# Designing a minibinder against NsrR

The target is the HTH-type transcriptional repressor NsrR from Planctomycetota, possibly a single domain of it: MLSQTVEYALRAVVYLAQHAPEPQKTSEIAAVTKVPPAYLSKVLQGLRTEDIVHLQRGVGGGVSLAKLPAELTILDVVNAVDPIQRITTCPLDLAAHGVRLCALHRRMDDAIKEMENAFRSTTLAELLQDPNPSVPLCGAED

The starting binder has 66 residues: DESEKQKAFEKIQKRLNQLIKKLALFEWIFAWAGSGSSESARKFLKKLRKKFKEIQKELREFLAEQ

Co-folded model of the target and the binder:
Amino acid sequence: MLSQTVEYALRAVVYLAQHAPEPQKTSEIAAVTKVPPAYLSKVLQGLRTEDIVHLQRGVGGGVSLAKLPAELTILDVVNAVDPIQRITTCPLDLAAHGVRLCALHRRMDDAIKEMENAFRSTTLAELLQDPNPSVPLCGAED
Amino acid sequence: DESEKQKAFEKIQKRLNQLIKKLALFEWIFAWAGSGSSESARKFLKKLRKKFKEIQKELREFLAEQ
């Protein structure tokens, strides 16, 4: 159970992508994804702030993706709820850390960049493609 | 000055542990998705997590040397 916020956000977004473009009631999202309702509200607000979802009121309303699943990346979702922070502070402490520690900081940042690139290149549509269209990504059994 | 150096190292180690944990979650997500591109992504993330663990080991060795 490493990052509940990212896991819950991905469960919600995967569910919405499977039903796109039709709005889904928040209660239905919570029931299917097994995300606690109060936590789901927080997650959805973060996603709305970053223009990943629309929240619509009234009859026929609900939550829907604001982007096509083919255009929405894993990186978009991750950055909306638990942003990946690059390591840019190595120059501030070069004198205190020495050349070797600066090299370690650069290697860490290079690895973070590689992770960002992998997530940037992976869309929700790709995540959902056949032959195994699992419904929401949940840690149902661990 | 040595205290500030130690704080900086602890901050880096904490961040590295957080990144390793995030990578484990993403490996699980891509394994769950089950597509061929998901399998390639999962293997890449596994290699990346190993790279972070190697960096973590080097950081601990550096701290031991002062």
């Amino acid at each position: 159970m490493l990052s509940q916020t990212v896991e819950y956000a991905l469960r919600a977004v995967v569910y919405l992508a499977q039903h796109a473009p039709e709005p889904q009631k928040t209660s239905e999202i919570a029931a299917v994804t097994k995300v606690p309702p109060a936590y789901l509200s927080k997650v959805l607000q973060g996603l709305r702030t970053e223009d990943i979802v629309h929240l619509q009121r009234g009859v026929g309303g609900g939550v829907s993706l604001a982007k096509l699943p083919a255009e929405l990346t894993i990186l978009d979702v991750v950055n909306a709820v638990d942003p990946i922070q690059r390591i840019t502070t190595c120059p501030l402490d070069l004198a205190a850390h020495g050349v070797r520690l600066c090299a370690l900081h650069r290697r860490m940042d290079d690895a973070i960049k590689e992770m960002e690139n992998a997530f940037r290149s992976t869309t929700l549509a790709e995540l959902l493609q056949d032959p195994n269209p699992s419904v929401p990504l949940c840690g149902a059994e661990d | 000055d040595e205290s500030e150096k130690q704080k900086a190292f602890e901050k880096i180690q904490k961040r590295l542990n957080q990144l390793i944990k995030k990578l484990a979650l993403f490996e699980w997500i891509f394994a769950w998705a089950g597509s061929g591109s998901s399998e390639s992504a999962r293997k890449f993330l596994k290699k990346l997590r190993k790279k972070f663990k190697e960096i973590q080991k080097e950081l601990r060795e550096f701290l031991a040397e002062q």

The site takes in the target's N-terminus, the loop from D82 to I87, the helical stretch from H97 to S121 and part of the tail. Nothing here is tested at the bench: all structures and binding effects are computed.

Each mutant is built on the template, the best design so far. Initially this is the starting binder, whose placement on the target is uncertain.

## 1. F26W, A33L, I55A

What happens with larger side chains in helix 1 and the loop, and a smaller one in helix 2? The predicted effect is negative. Neither design docks reliably, so contacts cannot explain the difference.

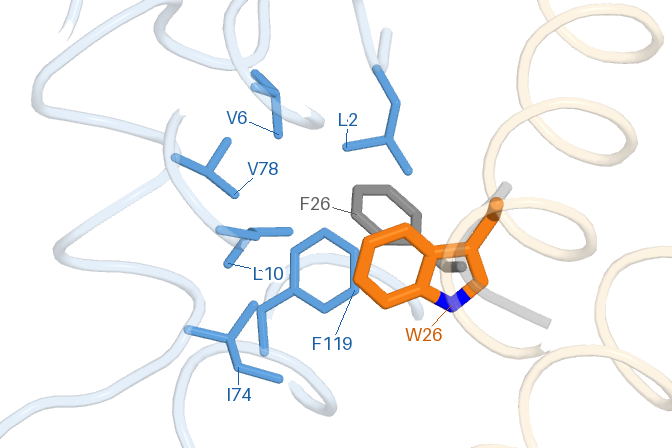
F26W near target V6, L10 and F119, with the old side chain gray, the new one orange and target residues blue. Only one of the repeated predictions is pictured each time, with dashes for its possible hydrogen bonds; the text goes by what most predictions agree on, which may be fewer bonds.

## 2. F26A, W32Q

Does removing two aromatic side chains from helix 1 matter? The modelled interaction is essentially unchanged. With both placements uncertain, this says little about either ring.

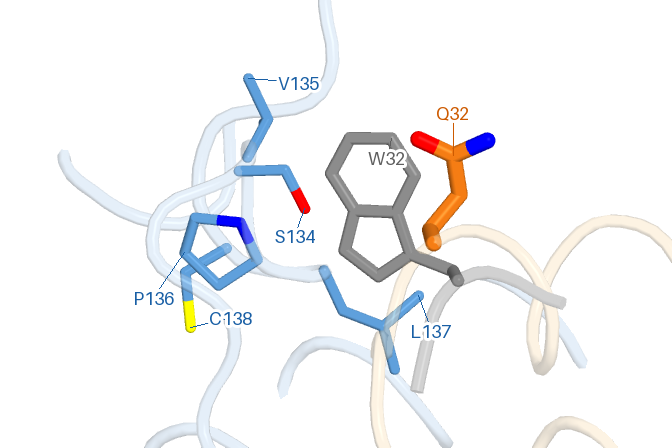
W32Q beside target V135, P136 and L137.

## 3. L25I, I29L, G36V

What comes of swapping isomers in helix 1 and adding valine to helix 2? The modelled interaction gets stronger, and this mutant becomes the template.

The binder now has a well-defined position. Its I25 lies against target S3, E7 and L137, and its L29 against target L10 and L127, while V36 finds no lasting partner. The new shapes may fit these partly hydrophobic surfaces better, but the three mutations cannot be credited separately.

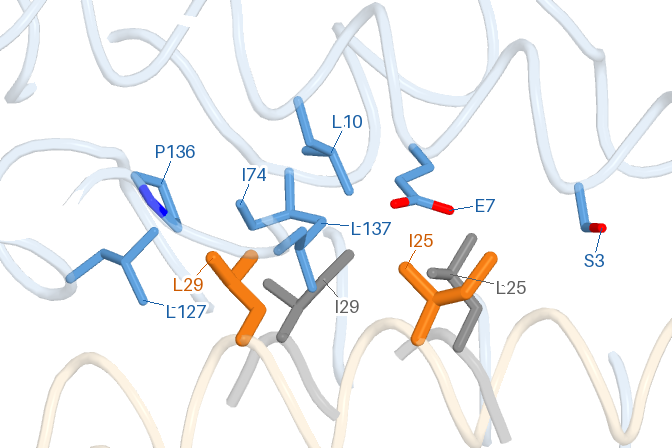
L25I and I29L among target S3, E7, L10, L127 and L137.

## 4. K5R, L16F, F52L

How do three broadly conservative mutations fare? They are predicted to destabilize the complex severely, and the placement becomes uncertain.

In the template, K5 only grazes target L94 and H97, but L16 rests on target M108, and F52 on target A111 and I112. These hydrophobic contacts may depend on side-chain shape.

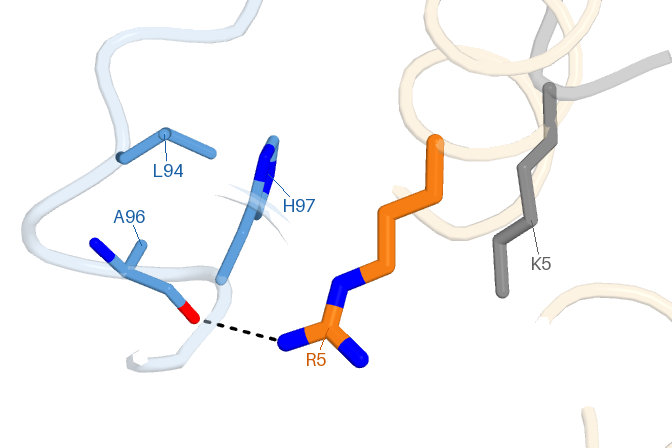
K5R near target L94, A96 and H97.

## 5. I25V, F30T, A33H, F44N

What if three side chains shrink and a loop alanine becomes histidine? The predicted effect is positive, and all four mutations carry forward.

Binder H33 keeps alanine's contact with target L127 and adds L137, which V25 gives up while retaining S3 and E7. Binder T30 merely brushes target L127, where phenylalanine covered both it and T122, and N44 lets go of target E114 and A118.

Elsewhere, binder F26 moves from target V6, L10 and V78 to T122. Binder R15 gains contact with target M108 and a hydrogen bond to the R86 backbone. Shedding bulk may let the helices settle differently.

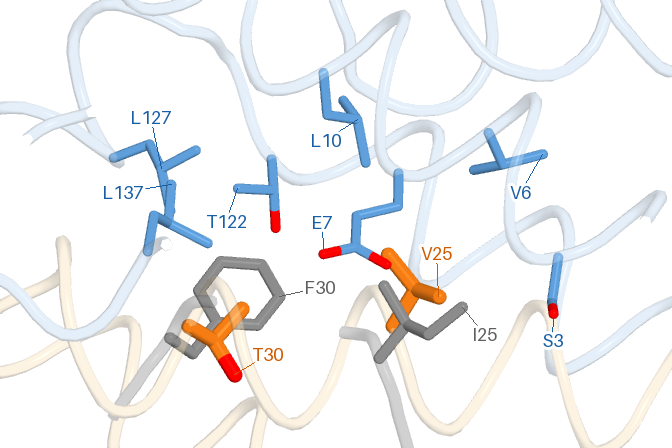
I25V and F30T with target S3, E7, T122 and L127.

## 6. L16R, L29E, H33Q

What do charges at two helix 1 leucines and a glutamine in the loop do? The modelled interaction gets much weaker, with no reliable binding position.

The original side chains all touch hydrophobic target residues: L16 meets M108, L29 meets L10 and L127, and H33 meets L127 and L137. Burying charge there probably costs hydration without supplying a partner.

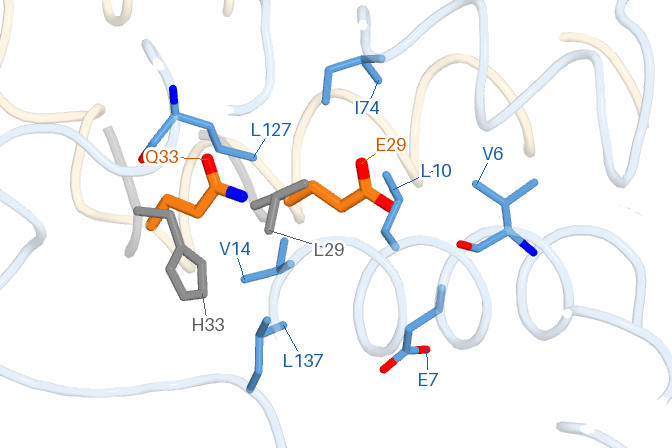
H33Q and L29E overlaid on the template's pose, near target L10, L127 and L137.

## 7. K50N, K51E, F62E

How does a more acidic helix 2 behave? The predicted effect is strongly negative, and docking becomes unreliable.

Binder K50 has no regular partner, but K51 forms a salt bridge with target E114, which glutamate would likely repel. F62E also removes a ring that lies against target R100 and L101.

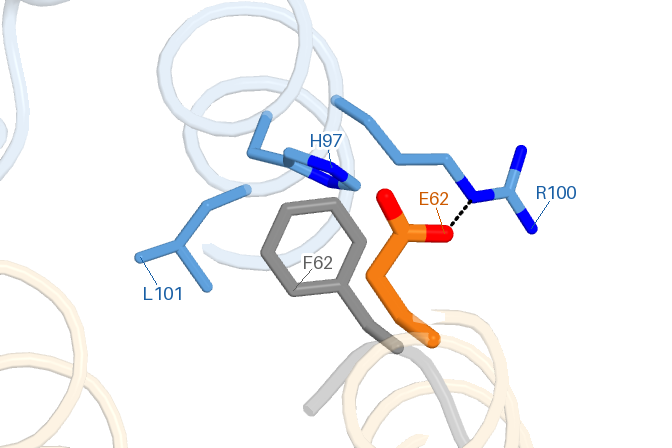
F62E beside target H97, R100 and L101.

## 8. S35T, F52N

What follows from threonine in the loop and asparagine in helix 2? The pair is predicted to destabilize the complex greatly, leaving no clear placement.

Binder S35 only skims target Q129 and D130, whereas F52 covers target A111, I112 and M115. Losing that hydrophobic cover is the likelier cause, and both mutants that replace F52 fare badly, although neither changes it alone.

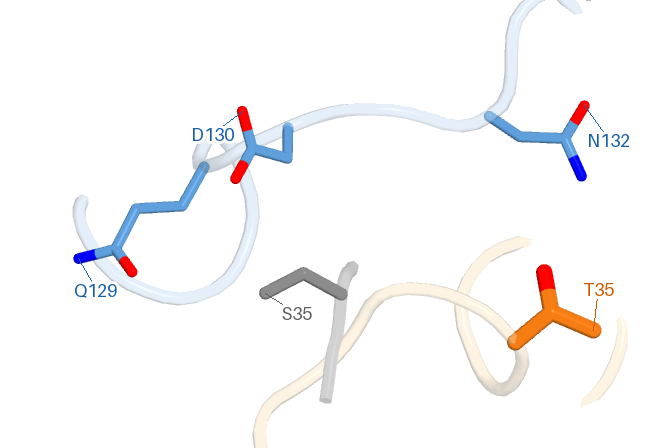
S35T overlaid on the template's pose, near target Q129, D130 and N132.

## 9. R15K, L16A, A31L, K51L

What is the effect of three helix 1 mutations plus leucine at 51? The modelled interaction weakens sharply, and the binder has no settled position.

Binder R15 hydrogen-bonds to the backbone of target Q85 and R86, which lysine, with less reach and fewer donors, may not manage. L16A shortens the side chain on target M108, and K51L removes the salt bridge to target E114. Binder A31 has only a marginal contact, with target N132.

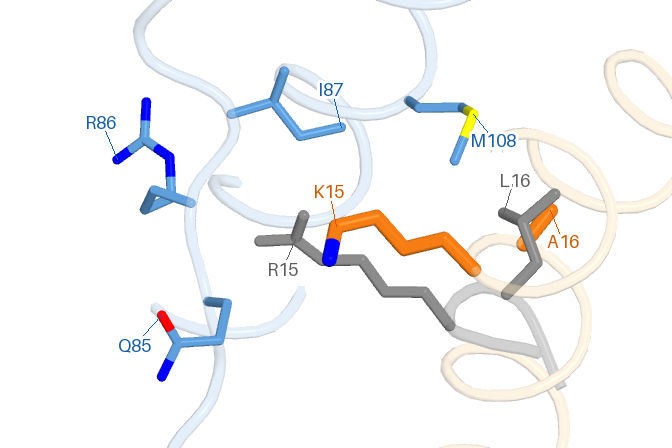
R15K and L16A with target Q85, R86, I87 and M108.

## 10. L19A, F26Y

What happens when helix 1 loses a leucine and gains a hydroxyl? The predicted effect is negative, though the binder stays docked.

Binder A19 keeps target I112 but no longer reaches M115. Binder Y26 keeps target I74 and F119 and trades T122 for M115. Binder R15 also loses its hydrogen bond to target R86. New contacts, from binder I12 to target L101 and binder K22 to target V78 and I84, apparently do not compensate.

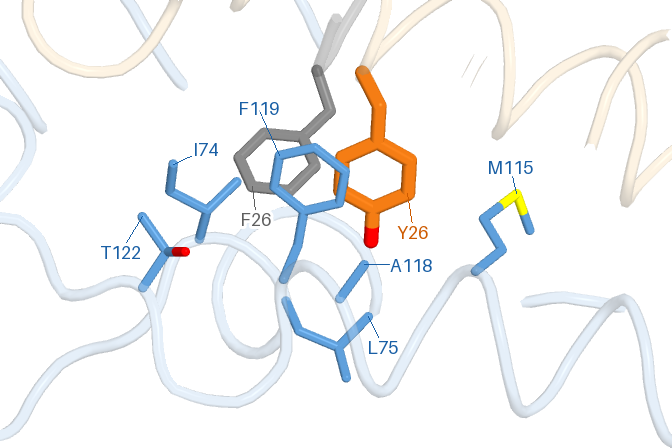
F26Y among target I74, M115, F119 and T122.

## 11. Q18I, L23P

How does helix 1 respond to isoleucine and proline? The modelled interaction becomes far weaker, and the placement is no longer dependable.

Binder Q18 hardly meets target L2, but L23 sits against target M115 and F119. Proline lacks a backbone NH, so it probably distorts the helix as well as disturbing that packing.

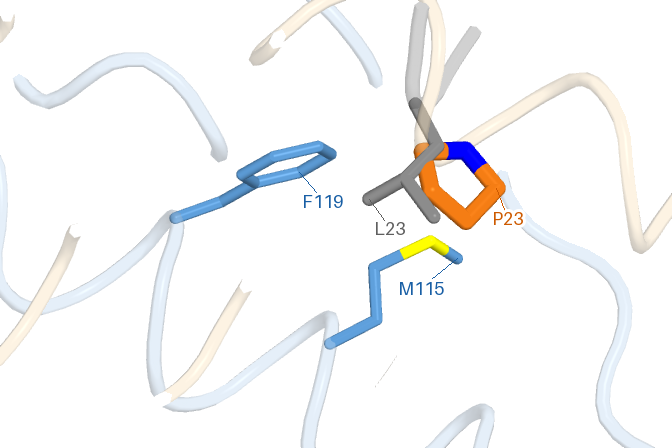
L23P next to target M115 and F119.

## 12. R15V, K51R, E58R

What if arginine leaves helix 1 and appears twice in helix 2? This is predicted to destabilize the complex heavily, with no reliable docking.

Valine cannot make R15's side-chain hydrogen bonds to the backbone of target Q85 and R86. E58R turns a salt bridge with target R107 into a likely repulsion. K51R preserves the charge facing target E114, so it seems the mildest change.

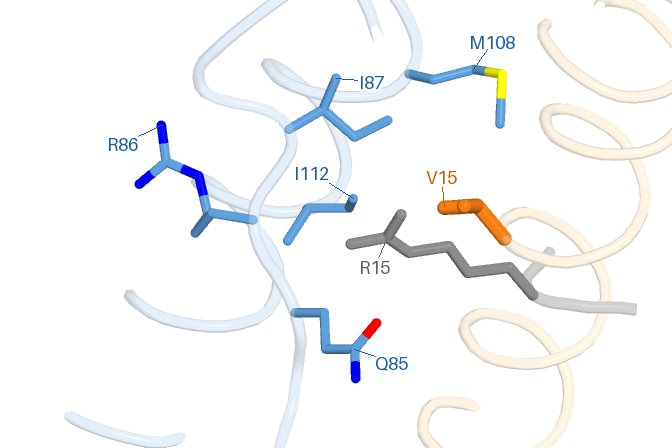
R15V near target Q85, R86 and M108.

## 13. I12L, F62M

What comes of one hydrophobic swap in each helix? The pair is predicted to stabilize the complex and enters the template.

Binder L12 touches target H105 and M108, as isoleucine does. Flexible M62 keeps target R100 and L101 and adds H97. Binder K22 gains contact with target F119 and a hydrogen bond to the P83 backbone. Binder L29 shifts from target L10 to I74, and R15 leaves target M108. Small adjustments across the interface may account for the gain.

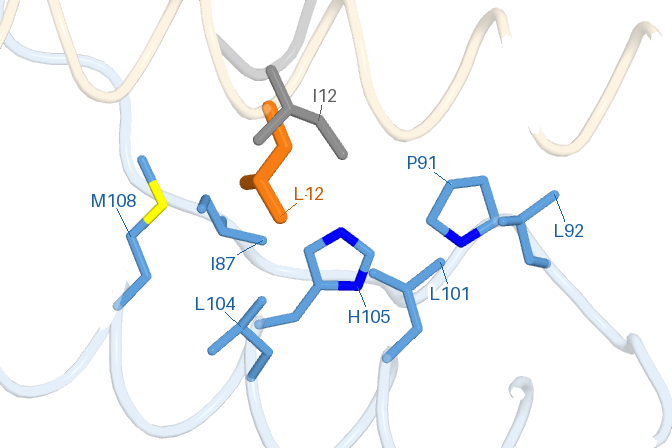
I12L with target L101, H105 and M108.

## 14. F26E, V36Y, E61K, E65R

How do three charge changes and a tyrosine fare? The modelled interaction gets much weaker, and no clear placement remains.

F26E brings a charge to a spot where the ring lies on target A118, F119 and T122. V36Y adds bulk where valine now touches target T122 and L127. Binder E65 pairs with target R100 and E61 sits close by, so making both positive probably causes repulsion.

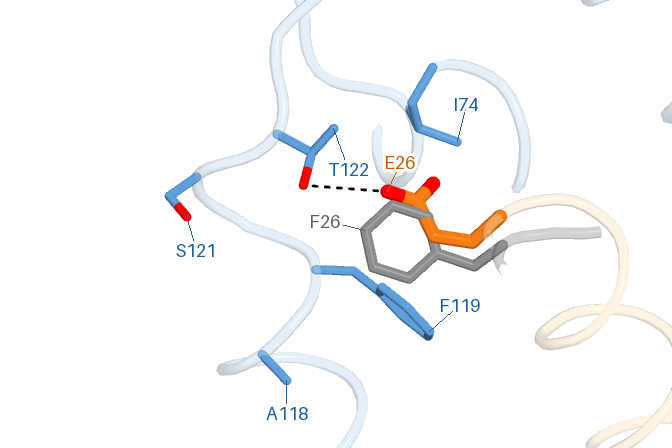
F26E facing target A118, F119 and T122.

## 15. A41K, L48I

What do lysine and isoleucine do in helix 2? The predicted effect is positive, and the template takes both.

Binder A41 has no steady partner, whereas the longer, positive K41 forms a salt bridge with target E126. Binder I48 keeps target E114 and M115 but drops A111, and W28 loses target E7. The new charge pair is a plausible source of the gain, though it is not tested alone.

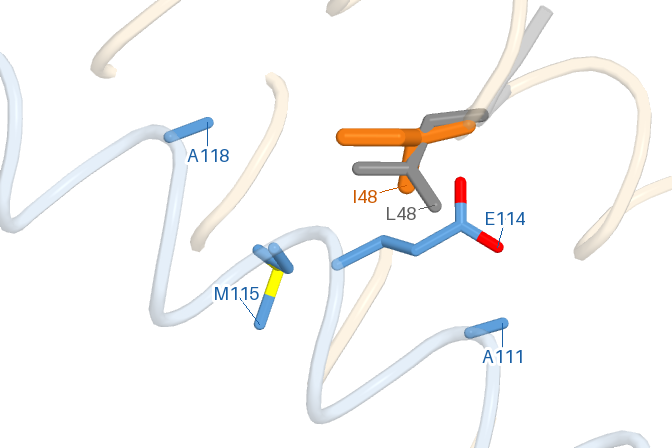
L48I near target A111, E114 and M115.

## 16. L16D, A24S

What happens with two more polar residues in helix 1? The modelled interaction gets weaker, and the template stays unchanged.

Binder D16 still touches target M108, and S24 still touches target L2. Binder K5 gains target L94, while K21 loses target M1. With contacts so similar, the cost may lie in placing polar groups, especially aspartate, against hydrophobic side chains.

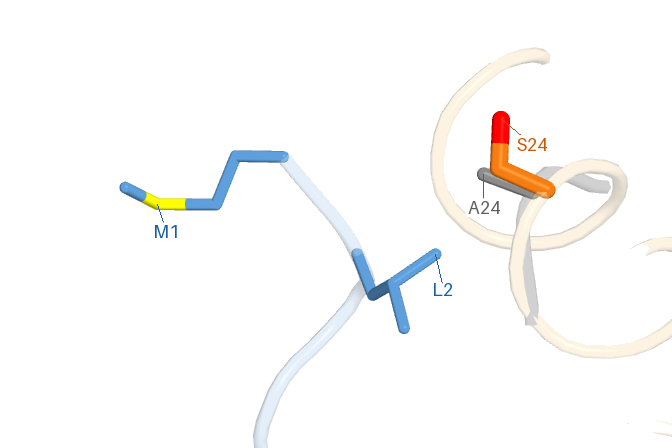
A24S beside target M1 and L2.

## What the target asks of a binder

Mutant 15 is the best design overall, with a confidently modelled interface and a predicted interaction far stronger than at the start: DESEKQKAFEKLQKRLNQLIKKLAVFEWLTAWHGSVSSESKRKNLKKIRKKFKEIQKELREMLAEQ

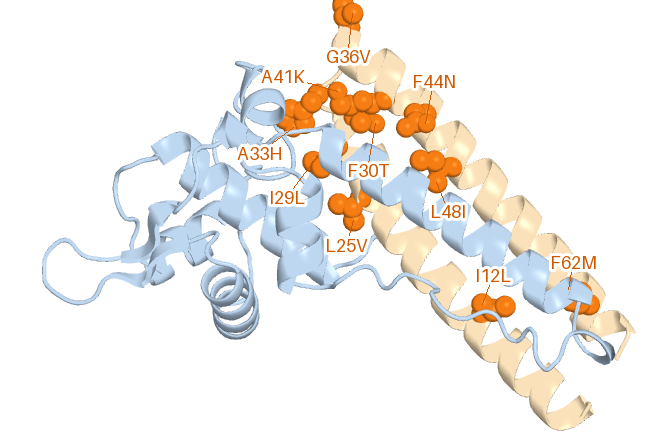
The final complex, with the target pale blue, the binder pale orange and side chains that differ from the start as orange spheres.

The predictions favor a hydrophobic center. Binder L12, L16, L19, L23, I48, F52 and I55 cover the target helix around M108, I112 and M115, while binder F26 lies on target A118, F119 and T122. At one end, binder V25, W28, L29 and H33 meet the target's N-terminus and tail. At the other, binder M62 meets target R100 and L101.

Around this center, the favored side chains are complementary polar ones. Binder R15 and K22 donate hydrogen bonds to the backbone of the target's D82 to R86 loop. Lysines at binder 22, 41 and 51 pair with target D82, E126 and E114, and glutamates at binder 58, 61 and 65 face target R100, with E58 also reaching R107.

The predictions argue against charge on the hydrophobic face, reversed salt bridges, proline within helix 1, and replacing binder R15 or F52. Because every mutant combines mutations, each single-position preference remains an inference.